Scientist: The target is a putative HNH endonuclease from Tempevirinae: MINWSDYFEYRNGILYWKVRRNGRNGGVKPGDFAGCKNEYGYVLIGFNGKLHYRHSIVWEMHNGKIPEGFVIDHKNPVCDGEEANDNIDNLRIIRHSDNLRKGCGRVRKSNTSGITGVMYNKRDDLWVASICVNSNRISKSFKSMDDAINQRMIWESEYIK

The starting minibinder is: SERRVEIAGRPFVLRPLRRVDPRAARGIEPIRVRLTRLPDGRSRLSSRRHPRALPRLARFLAARRPGASLRFLFELPDGTRARYRITRP

Predicted starting complex, target first:
């Protein structure tokens, strides 16, 4: 596991390089801001040929390895492409399944997938894709949510403008 | 081997998973897709057969948190079927 504190200094949700590293565009030097904001507002930091979210590094610097099956969540959500608030007090872990919620705005209560026509049936432990075509309901069940979403998207393409 | 792709003007990461045994994919309709090389070295993922499916997927994932992903069954132009993971960066 990488010890992030060897490479970064944390101050109020911002990471600064502590070391000099060579790179394609002249690299980085101590004191430089780490990372670049993407179009969604999240900051990405290149390290050893991989991109890392600043919020993940910040959380790991304070709390250790992110548990399997979890991702970082912002208490005040990232919205409208504005830079994420990666202060440790604004970060928490959530289950991977919950990261399919909208990052900004409300998720409809009756739709656990966040997609109309894809619902979880607890009794049978199945995901059901459905669509109404000329007042007739078509449905199909799948073991995985992803397959149900796949089917719903195909039906939307075929039957809905 | 992960690949940076564009879907309906939005960036995503596409990762191939295992090729699909036809018996294991019975009852799952694949999205017939194509990858088109862009001048900047990226690839565009699109579907002529299901022209609105990938744009709809792109809008859904773009509204989610970074790292959100879905797995889809794709059929390539040569008829090969494989599962792919599409991840919002």
């Amino acid at each position: 596991m990488i010890n992030w504190s060897d490479y970064f200094e944390y101050r109020n949700g911002i990471l600064y390089w502590k070391v000099r590293r060579n790179g394609r565009n002249g690299g980085v030097k101590p004191g430089d801001f780490a990372g670049c904001k993407n179009e969604y507002g999240y900051v990405l930091i290149g390290f050893n040929g991989k991109l890392h979210y600043r919020h993940s590094i910040v959380w790991e610097m304070h709390n250790g390895k992110i548990p399997e099956g979890f991702v970082i969540d912002h208490k005040n959500p990232v919205c409208d492409g504005e830079e994420a608030n990666d202060n440790i007090d604004n970060l928490r872990i959530i289950r991977h399944s919950d990261n399919l919620r909208k990052g900004c705005g409300r998720v409809r209560k009756s739709n656990t997938s966040g997609i109309t026509g894809v619902m979880y049936n607890k009794r049978d432990d199945l995901w059901v894709a459905s669509i109404c075509v000329n007042s007739n309901r078509i449905s199909k069940s799948f073991k995985s949510m992803d397959d149900a979403i796949n089917q719903r998207m195909i039906w939307e393409s075929e039957y809905i403008k | 081997s992960e690949r940076r792709v564009e879907i309906a003007g939005r960036p995503f990461v596409l990762r191939p998973l295992r090729r699909v045994d036809p018996r294991a994919a019975r009852g799952i309709e694949p999205i017939r897709v194509r990858l088109t090389r862009l001048p900047d070295g990226r690839s565009r993922l699109s579907s002529r057969r299901h022209p609105r499916a990938l744009p709809r997927l792109a809008r859904f994932l773009a509204a989610r948190r970074p790292g959100a992903s879905l797995r889809f069954l794709f059929e390539l132009p040569d008829g090969t079927r494989a599962r792919y993971r599409i991840t919002r960066p």

Colleague: Every structure and every change in binding here comes from computation, not measurement.

Scientist: Does R10→S in the binder make its association with the target less stable?

Colleague: No, predicted stability is about the same. A long, positive side chain on strand 2 becomes small and polar, but neither version can be placed reliably on the target. The starting sequence remains the working design.

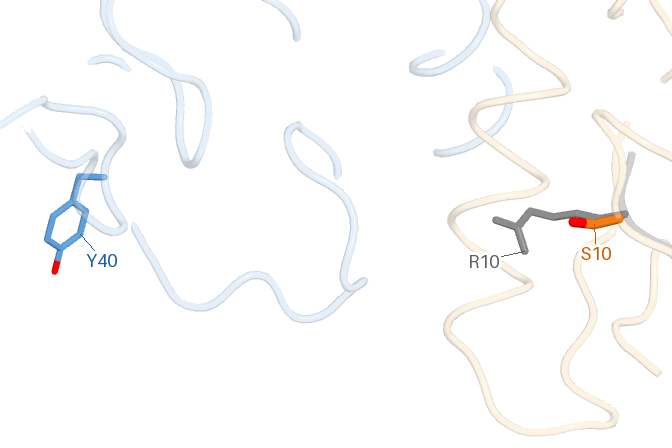
R10→S is shown with target Y40, with the old side chain in gray, the new one in orange and the target residue in blue. Throughout, dashed lines are the polar contacts of just the one model drawn; a bond that most other predictions lack is treated as absent in the text.

Scientist: Does the candidate with I28→Y and A68→I gain or lose affinity?

Colleague: It loses predicted affinity and is dropped. Both substitutions add bulk, in a loop and on strand 5 respectively, but without a trustworthy pose, contacts cannot explain the loss.

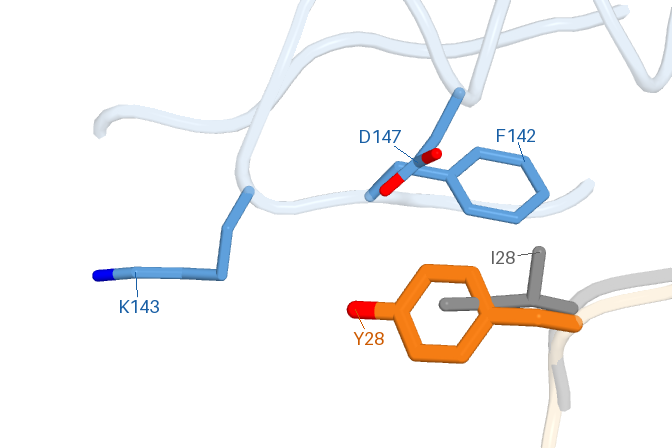
I28→Y is shown with target F142, K143 and D147, the old binder overlaid on the new pose.

Scientist: I only have budget for improvements. Does I31→R with P51→M qualify?

Colleague: It doesn't; predicted binding goes down. One loop position trades a hydrophobic side chain for a charge, and another loses a rigid proline. The docking stays uncertain, as does the cause.

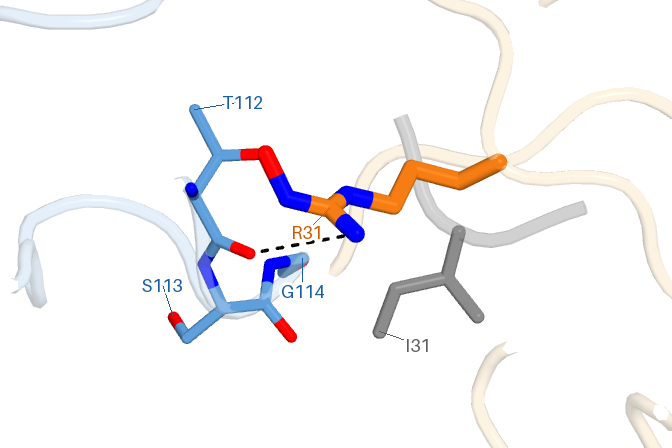
I31→R is shown with target T112, S113 and G114, the old binder overlaid on the new pose.

Scientist: Tell me whether R4→F with P66→V binds better or worse than the working design.

Colleague: Worse, by prediction, so neither is kept. Strand 1 exchanges a charge for an aromatic ring and a loop loses its proline, with no dependable interface to interpret.

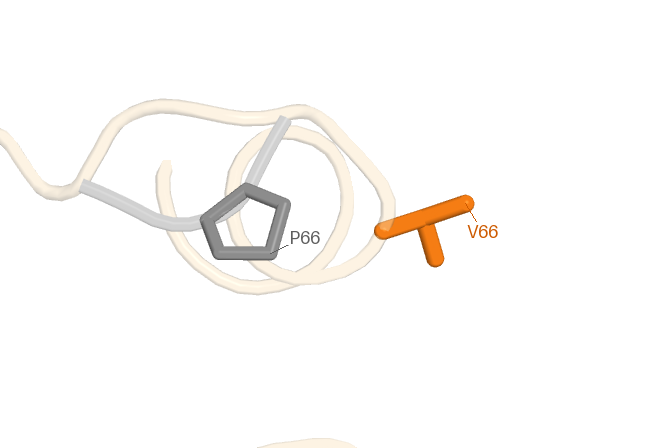
P66→V is shown with the old binder overlaid on the new pose and no target residue close enough to draw.

Scientist: Does A63→V strengthen or weaken the complex?

Colleague: Neither, in the model. The larger valine on helix 1 finds no lasting contact with the target, which may be why it matters little. Alanine stays.

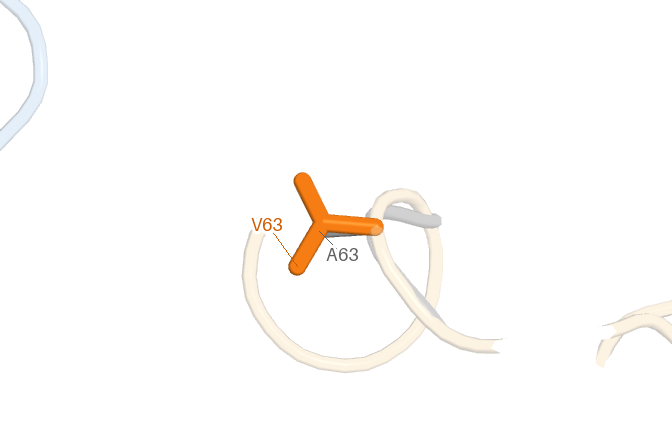
A63→V is shown with the old binder overlaid on the new pose and no target residue nearby.

Scientist: Does R52→M make the association less stable?

Colleague: No, it is predicted to become more stable. Where the arginine version has no clear placement, M52 on binder helix 1 rests against target S157 and makes a backbone hydrogen bond to it. A flexible, uncharged side chain may sit more easily against that target helix. This becomes the working design.

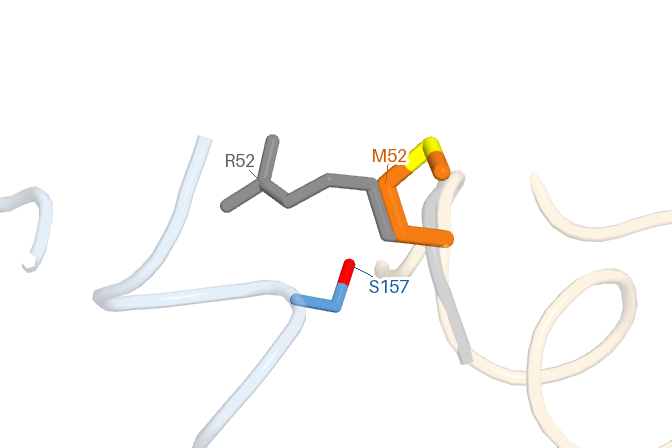
R52→M is shown with target S157, the old binder overlaid on the new pose.

Scientist: Does A53→F with R71→P gain or lose affinity?

Colleague: It loses a great deal of predicted affinity and is discarded. In the working design, binder A53 touches target M153, while R71 on strand 5 makes a salt bridge and a backbone hydrogen bond to target D146. The candidate no longer docks convincingly. Proline lacks both the charge and a backbone NH, and phenylalanine may crowd the face of helix 1, so either could be responsible.

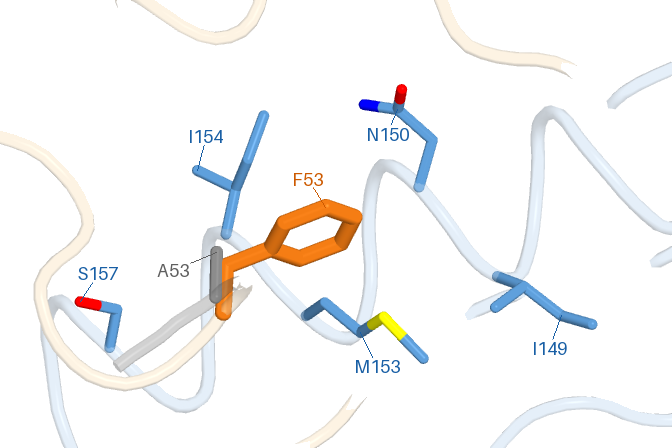
A53→F is overlaid on the earlier pose, with target I149, N150, M153, I154 and S157.

Scientist: Does the combination of R3→E, A53→L and L70→F earn a place in my budget?

Colleague: It does; predicted binding goes up, and all three are carried forward. Binder L53 reaches target I154 and S157 as well as the M153 that alanine touches. On strand 5, F70 keeps leucine's contact with target I149 and adds D146. Position 3 on strand 1 has no steady partner either way.

Elsewhere, binder R56 gains hydrogen bonds to the target backbone at E156 and I160, while binder H50 leaves target I154 and binder M52 leaves target S157. Fuller hydrophobic coverage of the target helix plausibly helps, but no substitution can be credited alone.

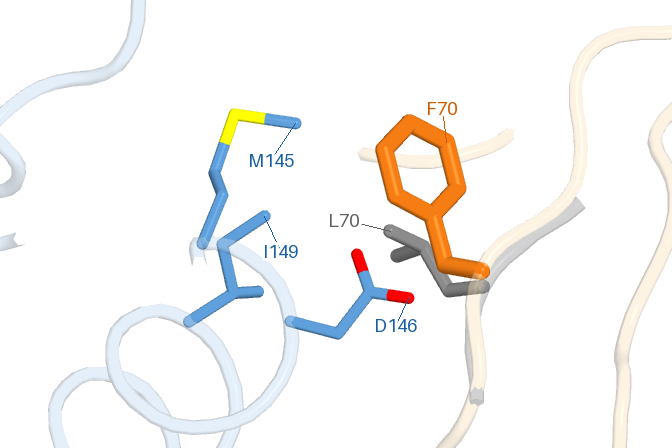
L70→F is shown with target M145, D146 and I149.

Scientist: Is binding better or worse with H50→N and R81→Y?

Colleague: Better, as computed, and both join the working design. In a binder loop, N50 lies against target S157 as histidine does, and its amide adds a hydrogen bond. Position 81 on strand 6 makes no persistent contact before or after, and binder R56 loses its bond to target E156. The new hydrogen bond is a tempting explanation, but this pair doesn't isolate it.

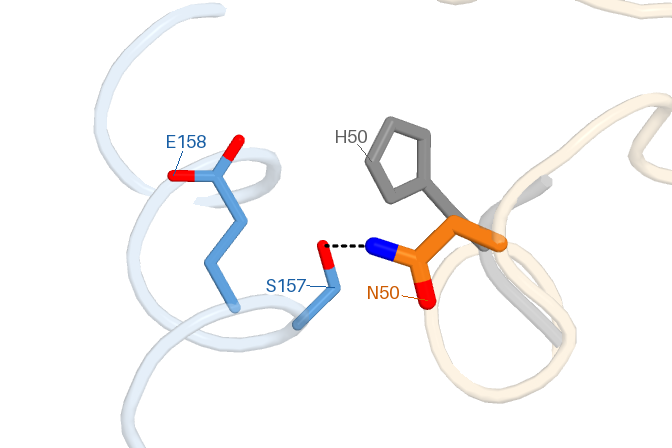
H50→N is shown with target S157 and E158.

Scientist: Do D21→S and I31→L strengthen or weaken the complex?

Colleague: They strengthen the modelled complex, and both are kept. Both lie in binder loops. Position 21 has no regular target partner, and L31 covers target N150 and I154 just as isoleucine does. Binder M52 returns to target S157, while binder N50 stops packing there but keeps its hydrogen bond. These small shifts don't clearly explain the gain.

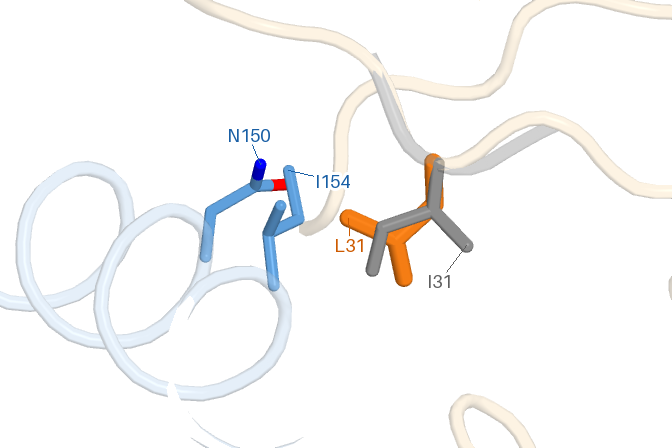
I31→L is shown with target N150 and I154.

Scientist: Do L57→F and F72→M make the association less stable?

Colleague: Yes, far less stable in the prediction, so the working design stands. On helix 1, binder L57 sits against target M153, which phenylalanine only grazes. On strand 5, binder F72 covers target I149 and N150, whereas methionine reaches only N150. Binder L53 gains target I154, but binder E29 loses its hydrogen bond to target Q151, and binder M52 and R71 lose packing. Poorer fit against the hydrophobic side of the target helix is a likely cause.

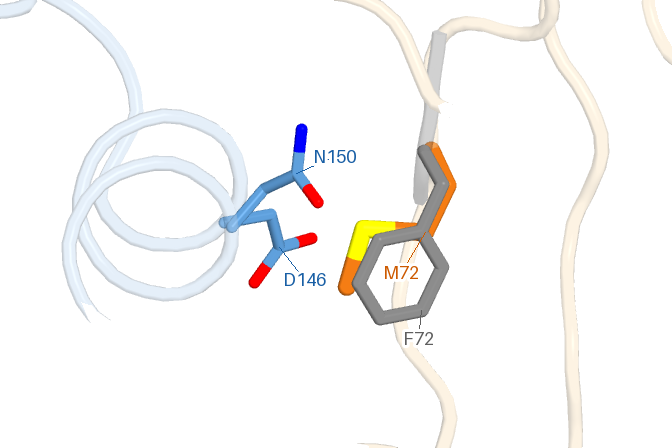
F72→M is shown with target D146 and N150, the old binder overlaid on the new pose.

Scientist: Does the R71→Q, F72→H candidate gain or lose affinity?

Colleague: Its predicted affinity falls sharply, and it is set aside. No reliable pose remains. Glutamine cannot reproduce arginine's salt bridge to target D146, and histidine offers a smaller, more polar ring where phenylalanine meets target I149 and N150. Either change could matter.

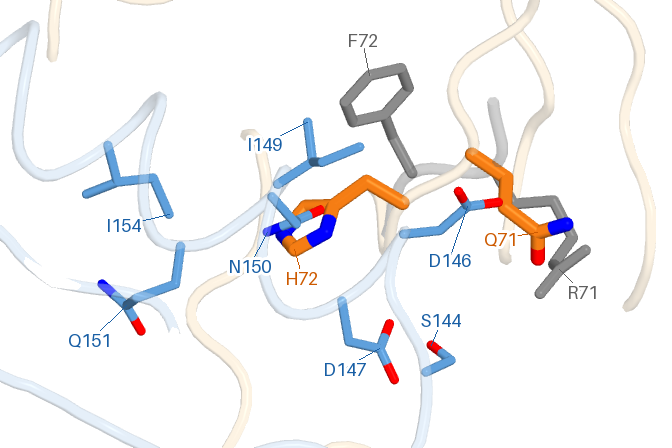
R71→Q and F72→H are overlaid on the earlier pose, with target residues including D146, I149 and N150.

Scientist: Does G27→S with N50→A qualify for my budget?

Colleague: It doesn't; predicted binding is flat, so neither is adopted. Binder loop position 27 keeps its backbone hydrogen bond to target K140, which needs no particular side chain. Binder A50 gives up the hydrogen bond to target S157 and hardly reaches it, while binder L53 gains contact with target M153. That hydrogen bond therefore looks dispensable, unless the other changes offset its loss.

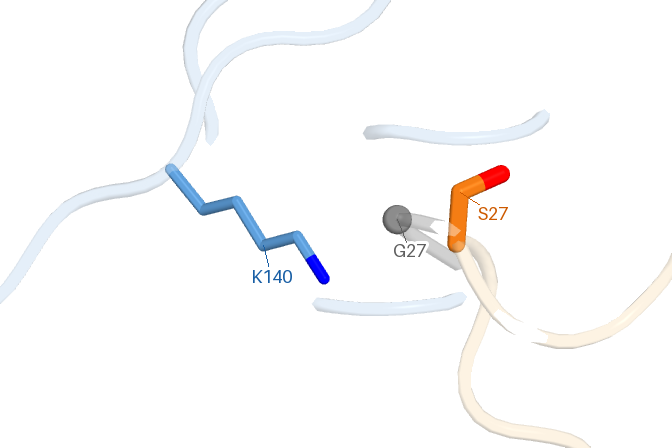
G27→S is shown with target K140.

Scientist: Tell me whether F70→M with F72→M binds better or worse.

Colleague: Much worse, by prediction, so both rings stay. Binder M70 retains target D146 and I149 and adds N150, but binder M72 again loses target I149. Binder L31 leaves target N150 and I154, and binder R56 stops packing against target I160. Binder L53 packs more widely and R56 gains a salt bridge to target E156, apparently without compensating. Flexible methionines may support this interface less well than flat, rigid rings.

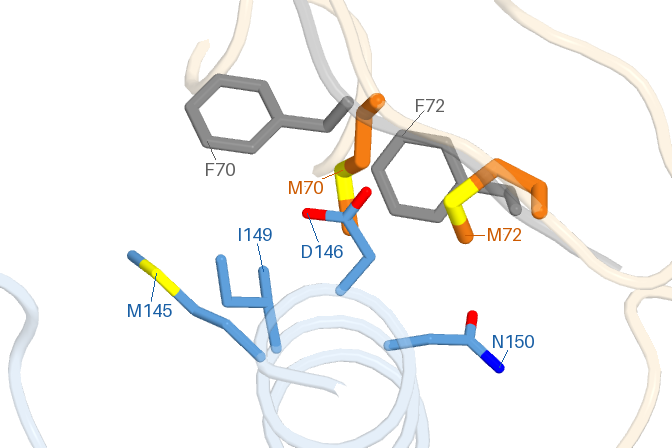
F70→M and F72→M are shown with target M145, D146, I149 and N150.

Scientist: Does F72→Y alone strengthen or weaken the complex?

Colleague: It greatly weakens the predicted complex and is not kept. Tyrosine stays on target N150 but loses I149, and the pose shifts. Binder E29 loses its hydrogen bond to target Q151, and binder R56 its packing on target I160. In exchange, binder L53 gains target I154, and E29 escapes the like charge of target E158.

Only a hydroxyl is added, so this site seems to need phenylalanine's particular shape and nonpolar edge. That also fits the methionine and histidine candidates.

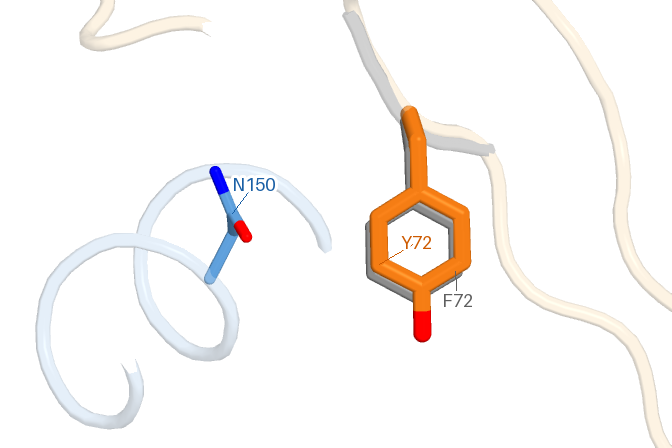
F72→Y is shown with target N150, the old binder overlaid on the new pose.

Scientist: Do L31→Q and L73→N make the association less stable?

Colleague: Yes, predicted stability drops steeply, and both are rejected. Binder L31 lies on target N150 and I154, and L73 on strand 5 makes a backbone hydrogen bond to that same N150. With the polar replacements, the placement becomes uncertain. Glutamine may suit the hydrophobic contact poorly, and asparagine may unsettle the strand, but their effects can't be separated.

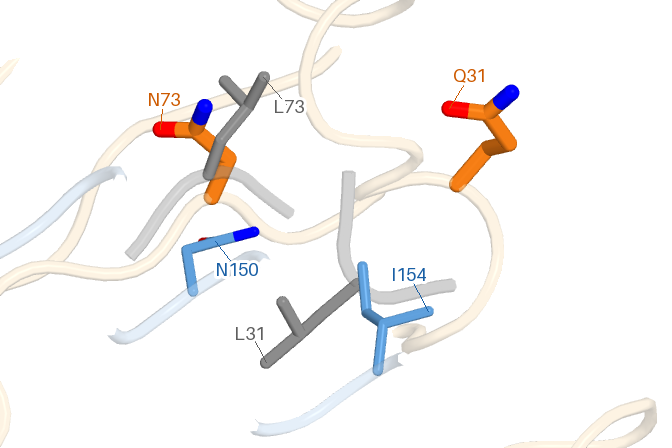
L31→Q and L73→N are overlaid on the earlier pose, with target N150 and I154.

Scientist: Which design comes out best?

Colleague: The one carrying R3→E, D21→S, I31→L, H50→N, R52→M, A53→L, L70→F and R81→Y. It has a confidently modelled interface and is predicted to bind far better than the start.

Its sequence is: SEERVEIAGRPFVLRPLRRVSPRAARGIEPLRVRLTRLPDGRSRLSSRRNPMLLPRLARFLAARRPGASFRFLFELPDGTYARYRITRP

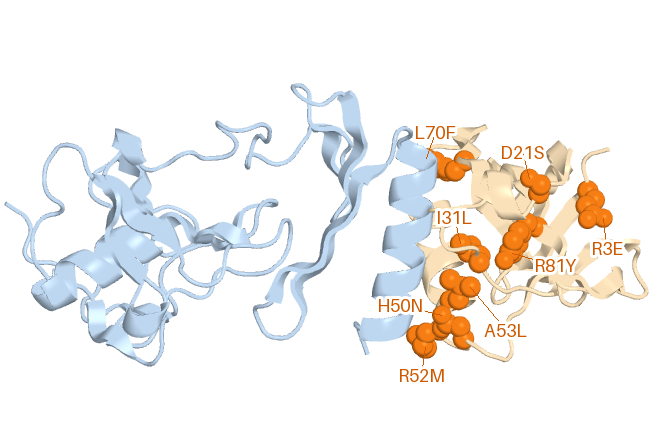
The final complex shows the target in pale blue and the binder in pale orange, with side chains that differ from the start as orange spheres.

Scientist: What does this target want from a binder?

Colleague: The predictions favor closely fitted hydrophobic side chains along the target helix bearing I149, N150, M153, I154 and S157. In the binder, the clearest evidence is for phenylalanine at 72 and methionine over arginine at 52. Leucines at 31, 53 and 57 and phenylalanine at 70 are supported only by combined substitutions. Binder F60, never varied, covers target I115, I149 and M153.

Polar contacts surround that patch. Binder R71 and R83 pair with target D146 and D147, binder E29 bonds to target Q151, and binder R56 to the backbone of target I160. Binder G27, E29, R71 and L73 add backbone hydrogen bonds, while position 50 appears more forgiving.

The predictions argue against replacing binder F72, even with tyrosine. More tentatively, they disfavor losing the arginine at 71, putting polar residues at 31 or 73, and placing aromatic bulk at 53 or 57.